The target is a YcfA-like protein from Bacillota, possibly a single domain of it. The site combines a helical surface, where charged and nonpolar side chains mix, with a neighbouring loop.

Target sequence: MLLGKWDKLIRDILSENKNLRFDDLSKALIKMGYKEYQPKSGGSHYTYRKEKCMPITLPKQQPMNKAYIELVSNAVKQYLETEG

Starting antibody Fv: VH: DVQLQESGPSLVKPSQTLSLTCSVTGDSIDFGFWSWIRKFPGNRLEYMGYVYYQGGTNYNPSLKSRISITRDTSKNQYYLDLNSVTTEDTATYYCANNSFEYWGQGTLVTVSA VL: DIVLTQSPATLSVTPGNSVSLSCRASQSVWIVLHWYQQKSHESPRLLIKYYDILNSGIPSRFSGSGSGTDFTLSINSVETEDFGMYFCQQGSRGRPTFGGGTKLEIK

Predicted structure:
């Protein structure tokens, strides 16, 4: 199997790679069909919503806290087991 | 520290409904998907279905007319109902979380007159 | 349904030797292929997820490899606690199926 950018991103998220950035997680959520919503009043937390899925809130921060990587990893697992 | 535990009857008569409960601790069942799997005599595993966010379900098409998976988030429990059972439904029934990382102990259900 | 064929059905090995267990899918499952161990009177234990990712707490002597339809679970230097049943499972398109299993037993 040839690994493209998406395949590598998915595998990095499933492995919970410590070097994942906000932009990596955001791209993955958007590609999986989540819609991104800006924080209100200049806050730092972006909300990602998809029908029939729990909303995910991510701060724009670096380094990315492992707890947020876990949230997105769980979303990837759900996506792969149901849609992928 | 996620734990799942199956409960329900060990003996069910043919034509009746098999009803099982999975009790979950260490995680909320509000999120992800929560599954039922069974193991027949002879080591054959069959995925039955799952329940997910807001009560959505996905069922094995071979069981679709007979299966119902529901949940009660206030009790952190989810349920299997399998209607119109026959002796072919004799199996060990497992509940498992969305990554199949955590499984219950399993409960043997025998369908016999 | 996607059929998973595991071979061999039974594999006899002396502890300390290495083994490979095969799982072949009837059509591509991409990366969504998982491996489980099940010992007598126990629930399945997830070993390898998404064909080559070692699950947390699983010894590094276990590894997975493969591509699309052909997958391998490798156990480097089998230990006595490794004997039991091994199952592969695909999760593509929301309809998981399991292989028939390989029994790993002491030679």
């Amino acid at each position: 199997m040839l690994l493209g950018k998406w395949d590598k991103l998915i595998r990095d998220i499933l492995s919970e790679n410590k070097n994942l950035r906000f932009d990596d997680l955001s791209k993955a959520l958007i590609k999986m069909g989540y819609k991104e919503y800006q924080p209100k009043s200049g806050g730092s937390h972006y909300t990602y919503r998809k029908e029939k899925c729990m909303p995910i809130t991510l701060p724009k921060q670096q380094p990315m806290n492992k707890a947020y990587i876990e949230l997105v990893s769980n979303a990837v697992k759900q996506y792969l087991e149901t849609e992928g | 520290d996620v734990q799942l535990q199956e409960s329900g009857p060990s003996l069910v008569k043919p034509s009746q409904t098999l009803s099982l409960t999975c009790s979950v601790t260490g995680d909320s069942i509000d999120f992800g998907f929560w599954s039922w799997i069974r193991k027949f005599p002879g080591n054959r595993l069959e995925y039955m279905g799952y329940v997910y966010y807001q009560g959505g379900t996905n069922y094995n098409p071979s069981l679709k007319s007979r299966i119902s998976i529901t949940r009660d988030t206030s009790k952190n429990q989810y349920y299997l109902d399998l209607n119109s059972v026959t002796t072919e439904d004799t199996a060990t029934y497992y509940c498992a979380n969305n990554s199949f990382e955590y499984w219950g102990q399993g409960t043997l259900v025998t369908v016999s007159a | 349904d996607i059929v998973l064929t595991q071979s061999p059905a039974t594999l006899s090995v002396t502890p300390g030797n290495s083994v490979s267990l095969s799982c072949r899918a009837s059509q591509s499952v991409w990366i969504v292929l998982h491996w489980y161990q099940q010992k007598s009177h126990e629930s399945p234990r997830l070993l390898i997820k998404y064909y080559d990712i070692l699950n947390s707490g699983i010894p590094s002597r276990f590894s997975g490899s493969g591509s699309g339809t052909d997958f391998t679970l490798s156990i480097n230097s089998v230990e006595t606690e490794d004997f039991g049943m091994y199952f592969c499972q695909q999760g593509s398109r929301g309809r998981p199926t399991f292989g028939g299993g390989t029994k790993l037993e002491i030679k």

HC and LC mark the antibody's heavy and light chain residues, and unprefixed residues belong to the target. Numbering is sequential along each chain. Every structure and effect on binding here comes from computation, not experiment. Each mutant is built on and compared with the template, the best design so far.

## Mutant 1: CDR-L2

With glutamate in place of LC Tyr50 and tryptophan in place of LC Tyr51, the mutant is predicted to perform far worse than the template. No reliable pose emerges. In the template, LC Tyr50 packs against Leu14, Lys77 and Leu80 and hydrogen-bonds to Glu81, while LC Tyr51 packs against and hydrogen-bonds to Arg11. A carboxylate near Glu81 may be repelled, though either mutation could be responsible.

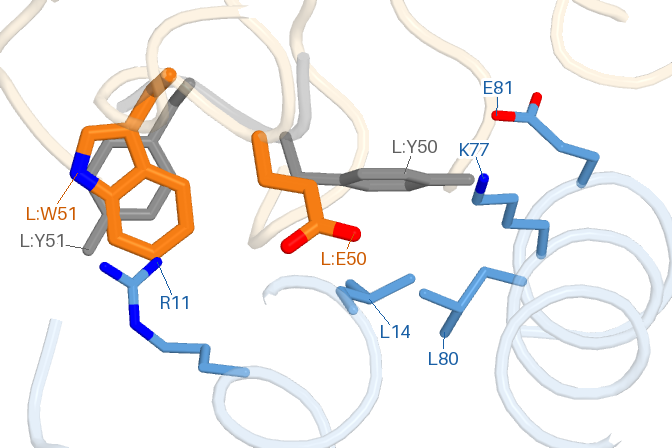
LC Glu50 and LC Trp51 laid onto the template pose near Arg11, Leu14, Lys77, Leu80 and Glu81, with old side chains gray, new ones orange and target residues blue. Here and below, any dashes link polar atoms that lie close in one sampled model; the text follows the consensus of the predictions, so the two can differ.

## Mutant 2: CDR-H1 and CDR-L2

With tyrosine in place of HC Phe31 and asparagine in place of LC Tyr50, the modelled interface binds far worse. Its pose is uncertain. HC Phe31 rests on Met54 in the template, and tyrosine keeps that ring. The likelier cause is LC Asn50, which lacks the surface to cover Leu14 and Leu80.

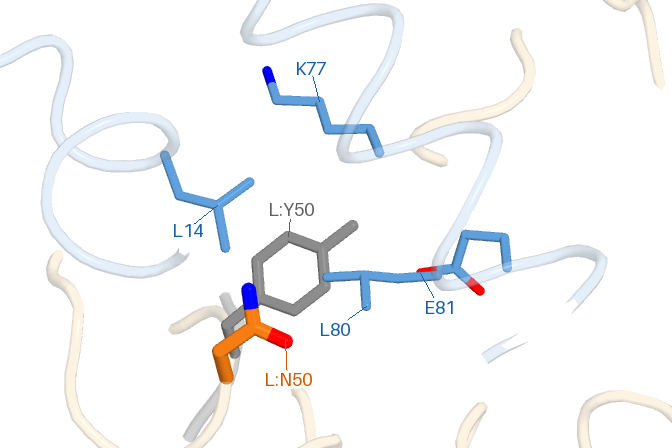
LC Asn50 laid onto the template pose near Leu14, Lys77, Leu80 and Glu81.

## Mutant 3: CDR-H2 and CDR-H3

Tryptophan in place of HC Tyr53 and glycine in place of HC Ser99 give about as good a predicted binder as the template. The larger ring keeps the packing on Lys52, Cys53 and Met54 and reaches Pro55, suggesting that this loop accepts either aromatic. HC position 99 has no lasting contact before or after.

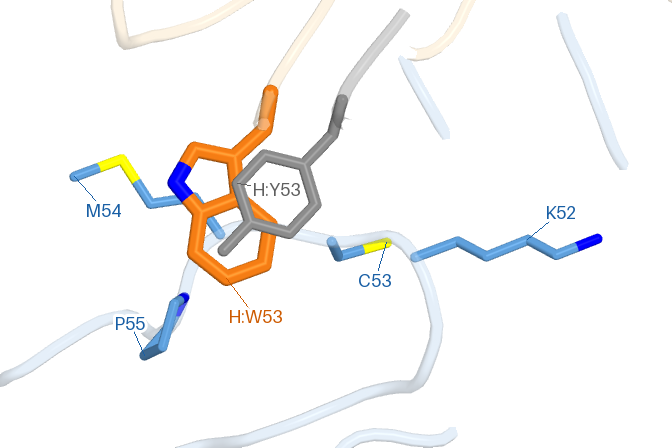
HC Trp53 beside Lys52, Cys53, Met54 and Pro55.

## Mutant 4: CDR-L2

The mutant with valine in place of LC Ile53 is expected to bind far less strongly. The model cannot place it with confidence. Isoleucine packs against Leu14, and the shorter valine may fall short, although that contact hardly explains so large a drop.

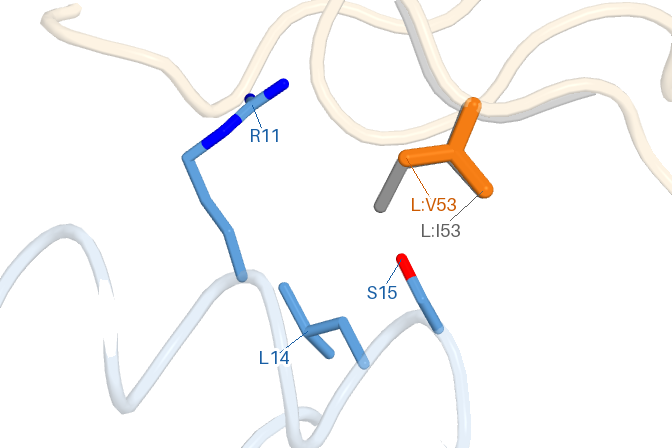
LC Val53 laid onto the template pose near Arg11, Leu14 and Ser15.

## Mutant 5: CDR-H1

With arginine in place of HC Phe31, the antibody is predicted to be a roughly equivalent binder. Both side chains lie against Met54, so arginine's aliphatic stem can apparently stand in for the ring.

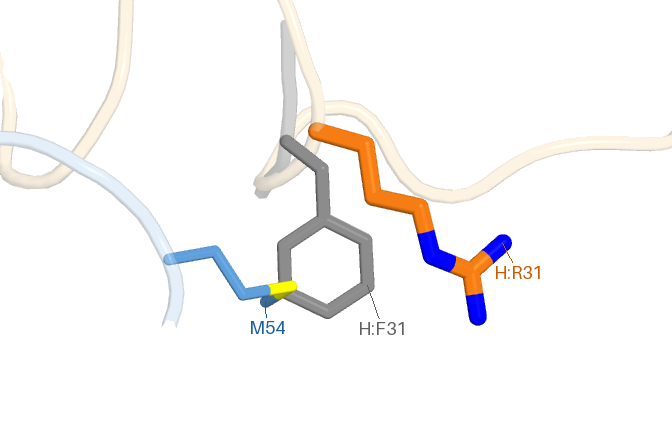
HC Arg31 beside Met54.

## Mutant 6: CDR-H2 and CDR-H3

With lysine in place of HC Tyr52, asparagine in place of HC Tyr53 and glutamate in place of HC Ser99, the mutant performs worse in the model. HC Lys52 loses the packing on target Lys52, a like charge. HC Asn53 only grazes that lysine and leaves Cys53 and Met54. HC Glu99 gains packing on Lys77, but the loosened hold on the loop seems to outweigh it.

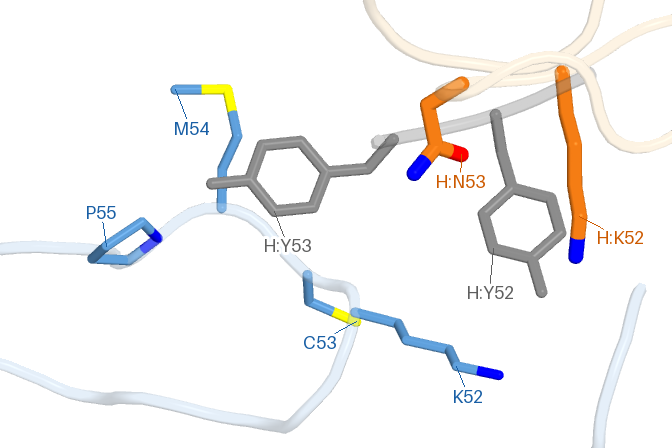
HC Asn53 and HC Lys52 with target Lys52, Cys53, Met54 and Pro55.

## Mutant 7: CDR-H1 and CDR-H2

With asparagine in place of both HC Phe31 and HC Gly32, and histidine in place of HC Tyr52, the computed interface binds worse. HC Asn31 scarcely reaches Met54, and HC Asn32 finds no lasting partner. HC His52 and HC Tyr53 trade their packing on Lys52 for hydrogen bonds to the loop's backbone. These bonds compete with water and may not repay the lost packing.

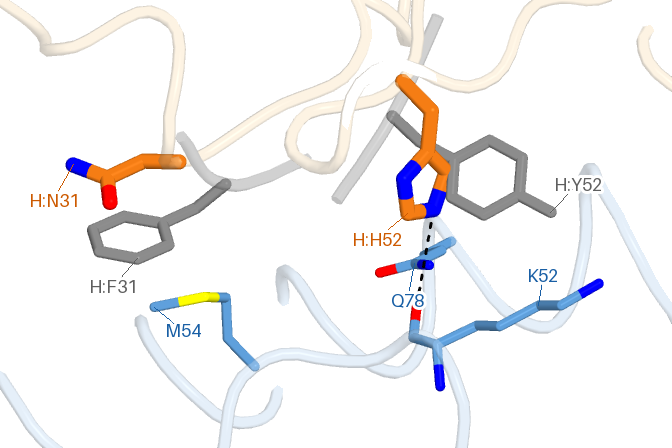
HC His52 and HC Asn31 with Lys52, Met54 and Gln78.

## Mutant 8: CDR-H2 and LC framework

Leucine in place of HC Tyr52 and aspartate in place of LC Lys49 give a better predicted binder than the template. LC Lys49 sits close to the like-charged Lys77, whereas aspartate forms a salt bridge with it. HC Leu52 gives up the packing on Lys52 and brushes Gln78 and Thr82. The charge reversal is the more plausible source of the gain, though it is not tested alone. Both mutations enter the template.

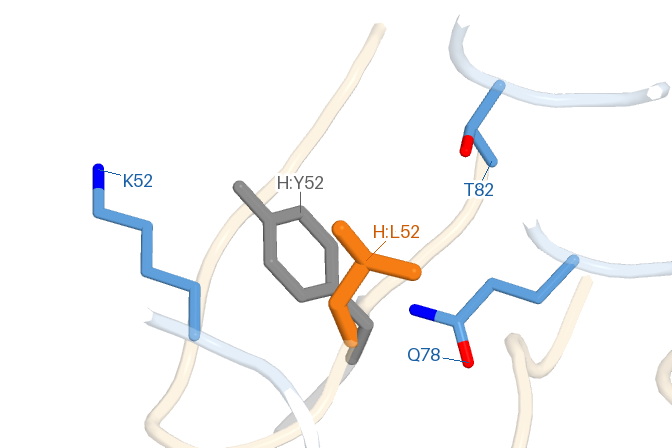
HC Leu52 with Lys52, Gln78 and Thr82.

## Mutant 9: CDR-H2, CDR-H3 and CDR-L1

The mutant with tyrosine in place of HC Gly56, glutamine in place of HC Asn98 and tyrosine in place of LC Trp30 is expected to bind about as strongly. HC Tyr56 newly reaches Lys52. HC Gln98 firms up faint contacts, hydrogen-bonding to the Asn74 backbone and packing on Lys77 and Gln78. LC Tyr30 keeps the packing on Asp7 and Leu80 and adds a hydrogen bond to Asp7. Why these additions bring no net gain is unclear.

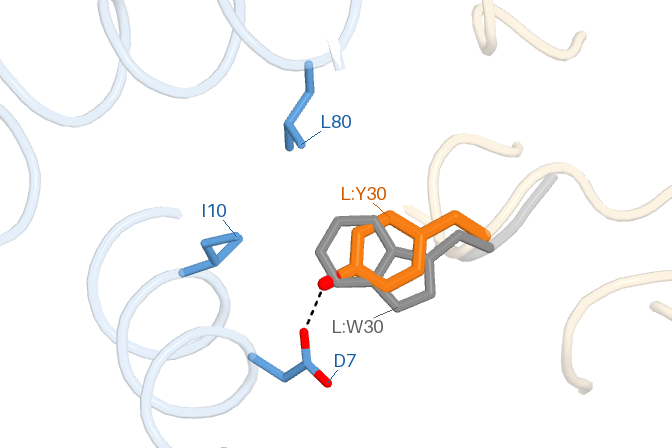
LC Tyr30 with Asp7, Ile10 and Leu80.

## Mutant 10: CDR-H1, CDR-H2 and CDR-L3

With tyrosine in place of HC Gly32, histidine in place of HC Asn58 and asparagine in place of LC Gly94, the antibody is predicted to be an inferior binder. Where glycine only skims Gln78, HC Tyr32 packs on Met54 and Asn74 and hydrogen-bonds to the latter. HC position 58 stays out of contact. LC Asn94 makes a backbone hydrogen bond with Glu81 and packs on Thr82, while HC Phe33 and HC Tyr50 lose Thr82. That displacement may be the cost.

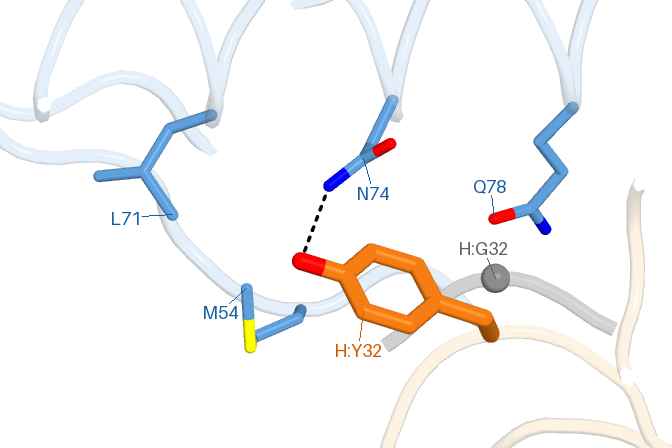
HC Tyr32 with Met54, Leu71, Asn74 and Gln78.

## Mutant 11: CDR-H1, CDR-H2 and CDR-L2

With serine in place of HC Gly32, phenylalanine in place of HC Tyr50 and histidine in place of LC Tyr50, predicted performance falls far below the template's. No dependable pose forms. In the template, the two HC residues lie by Gln78 and Thr82 respectively. Suspicion again falls on LC position 50, where histidine's smaller ring may fail to span the leucines and Glu81.

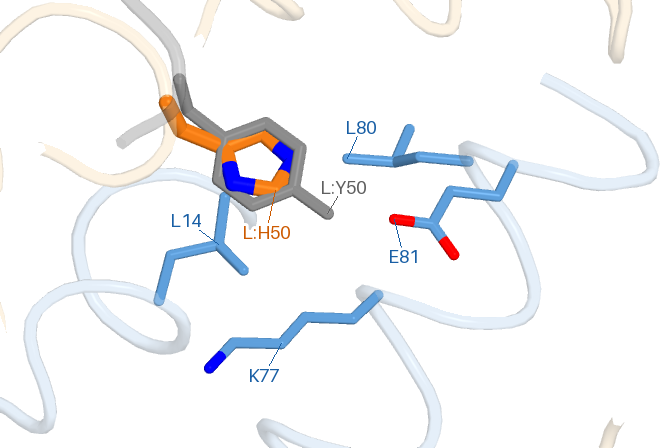
LC His50 laid onto the template pose near Leu14, Lys77, Leu80 and Glu81.

## Mutant 12: CDR-L1

With arginine in place of LC His34, the modelled interface binds worse. A hydrogen bond to Glu81 becomes a salt bridge, and LC Trp30 and LC Ile31 gain contacts. However, LC Asp49 and LC Tyr50 both lose Lys77, and HC Phe33 loses Thr82. The long, positive side chain appears to unsettle its neighbours.

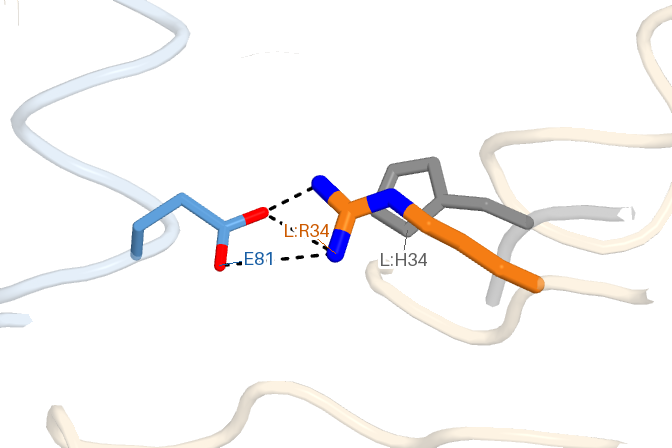
LC Arg34 beside Glu81.

## Mutant 13: CDR-H1

Phenylalanine in place of HC Gly32 gives a better predicted binder than the template. Glycine offers almost nothing to Gln78, whereas the ring packs against Leu71, Asn74, Ala75 and Gln78, probably filling vacant space along the helix. The earlier tyrosine here does not pack on Leu71 or Ala75, but its companion mutations cloud the comparison. HC Phe32 joins the template.

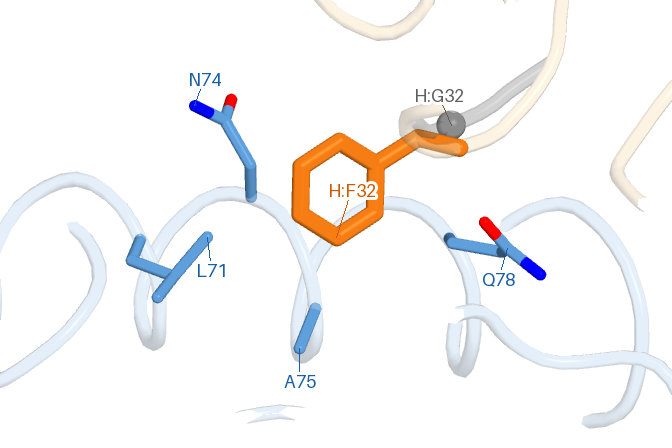
HC Phe32 with Leu71, Asn74, Ala75 and Gln78.

## Mutant 14: CDR-H1

The mutant with leucine in place of HC Asp30 and valine in place of HC Phe32 is expected to bind less strongly. HC Leu30 picks up Leu71, where aspartate only brushes Met54, but HC Val32 retains just Gln78. LC Ile53 gains Ser15, while HC Tyr53, HC Asn98 and HC Ser99 lose contacts with Lys52, Asn74 and Lys77. Valine seems too small to replace the ring.

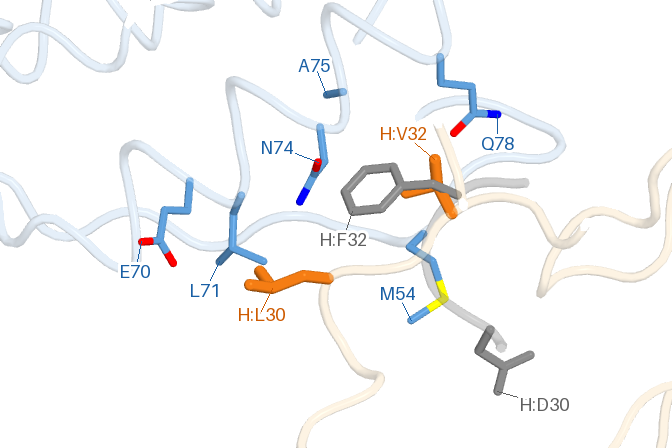
HC Val32 and HC Leu30 with Met54, Leu71, Asn74, Ala75 and Gln78.

## Mutant 15: CDR-H1 and CDR-H2

With arginine in place of HC Phe31, leucine in place of HC Phe33 and tyrosine in place of HC Gly56, the antibody is predicted to be a superior binder. HC Arg31 keeps Met54, HC Tyr56 adds packing on Lys52, and HC Phe32 now also reaches Met54. HC Leu33 gives up most of the packing on Gln78, Glu81 and Thr82, perhaps letting its neighbour settle. The arginine and tyrosine appear in earlier neutral mutants, so the gain may depend on context. All three are carried forward.

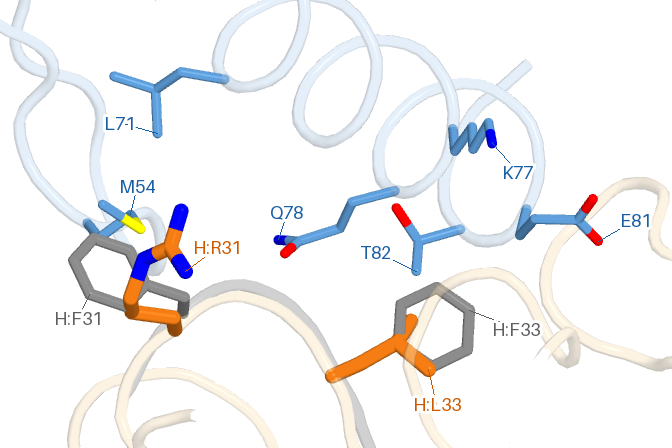
HC Leu33 and HC Arg31 with Met54, Gln78, Glu81 and Thr82.

## Mutant 16: CDR-H1 and CDR-L3

With valine in place of HC Ile29 and lysine in place of LC Arg93, the mutant performs on par with the template in the model. HC position 29 makes no lasting contact either way. LC Arg93 grazes Thr82, and lysine adds only light touches on Glu81 and Gly84, as befits a conservative change at the rim.

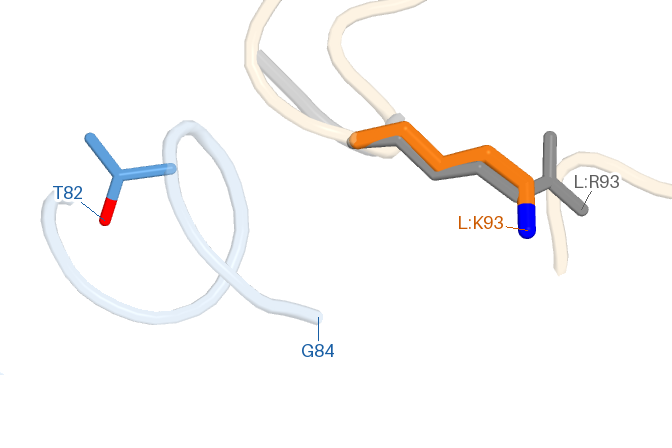
LC Lys93 near Thr82 and Gly84.

## Mutant 17: CDR-H2 and CDR-L2

With glycine in place of HC Tyr53 and methionine in place of LC Tyr50, the computed interface binds far worse. No credible pose remains. Glycine removes the ring covering Lys52 through Pro55. Methionine is nonpolar but lacks a hydroxyl to offer Glu81. Either loss could account for the drop.

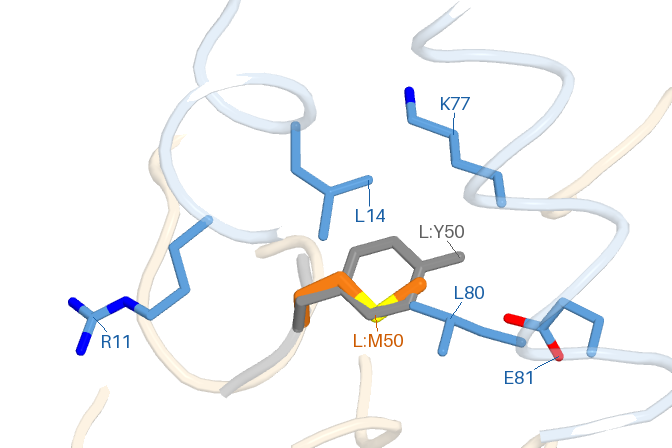
LC Met50 laid onto the template pose near Arg11, Leu14, Lys77, Leu80 and Glu81.

## What the target wants

The best design is mutant 15, with a confidently modelled interface and far better predicted binding than the start. It carries HC Arg31, HC Phe32, HC Leu33, HC Leu52, HC Tyr56 and LC Asp49.

Final sequence: VH: DVQLQESGPSLVKPSQTLSLTCSVTGDSIDRFLWSWIRKFPGNRLEYMGYVLYQGYTNYNPSLKSRISITRDTSKNQYYLDLNSVTTEDTATYYCANNSFEYWGQGTLVTVSA VL: DIVLTQSPATLSVTPGNSVSLSCRASQSVWIVLHWYQQKSHESPRLLIDYYDILNSGIPSRFSGSGSGTDFTLSINSVETEDFGMYFCQQGSRGRPTFGGGTKLEIK

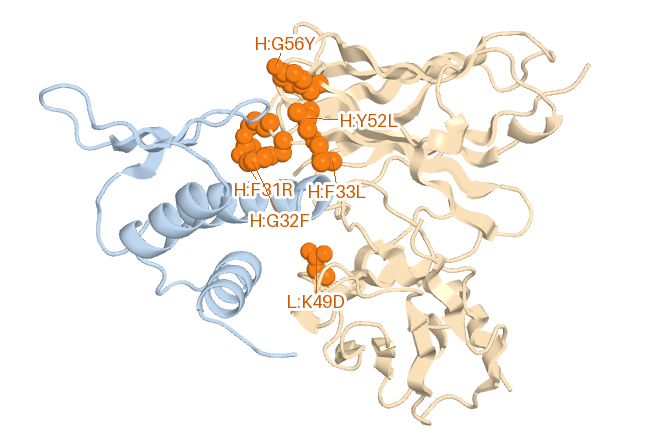
The whole final complex, with the target pale blue, the binder pale orange and the side chains that differ from the start as orange spheres.

The predictions favor tyrosine at LC position 50, packed on Leu14, Lys77 and Leu80 and hydrogen-bonded to Glu81. Every mutant that replaces it loses its pose, though each carries other mutations too. They also favor isoleucine at LC position 53 against Leu14, histidine at LC position 34 by Glu81, and aspartate at LC position 49 facing Lys77. The salt bridge from LC Asp52 to Arg11 is present in both the starting and final designs, but is untested.

On the heavy chain, they favor phenylalanine at position 32 against Leu71, Asn74, Ala75 and Gln78, an aromatic at position 53 over the target loop, and a long or aromatic side chain at position 31 on Met54. They argue against shrinking these anchors, trading their packing for small polar groups, placing positive charge near Lys77, or adding contacts that displace established ones.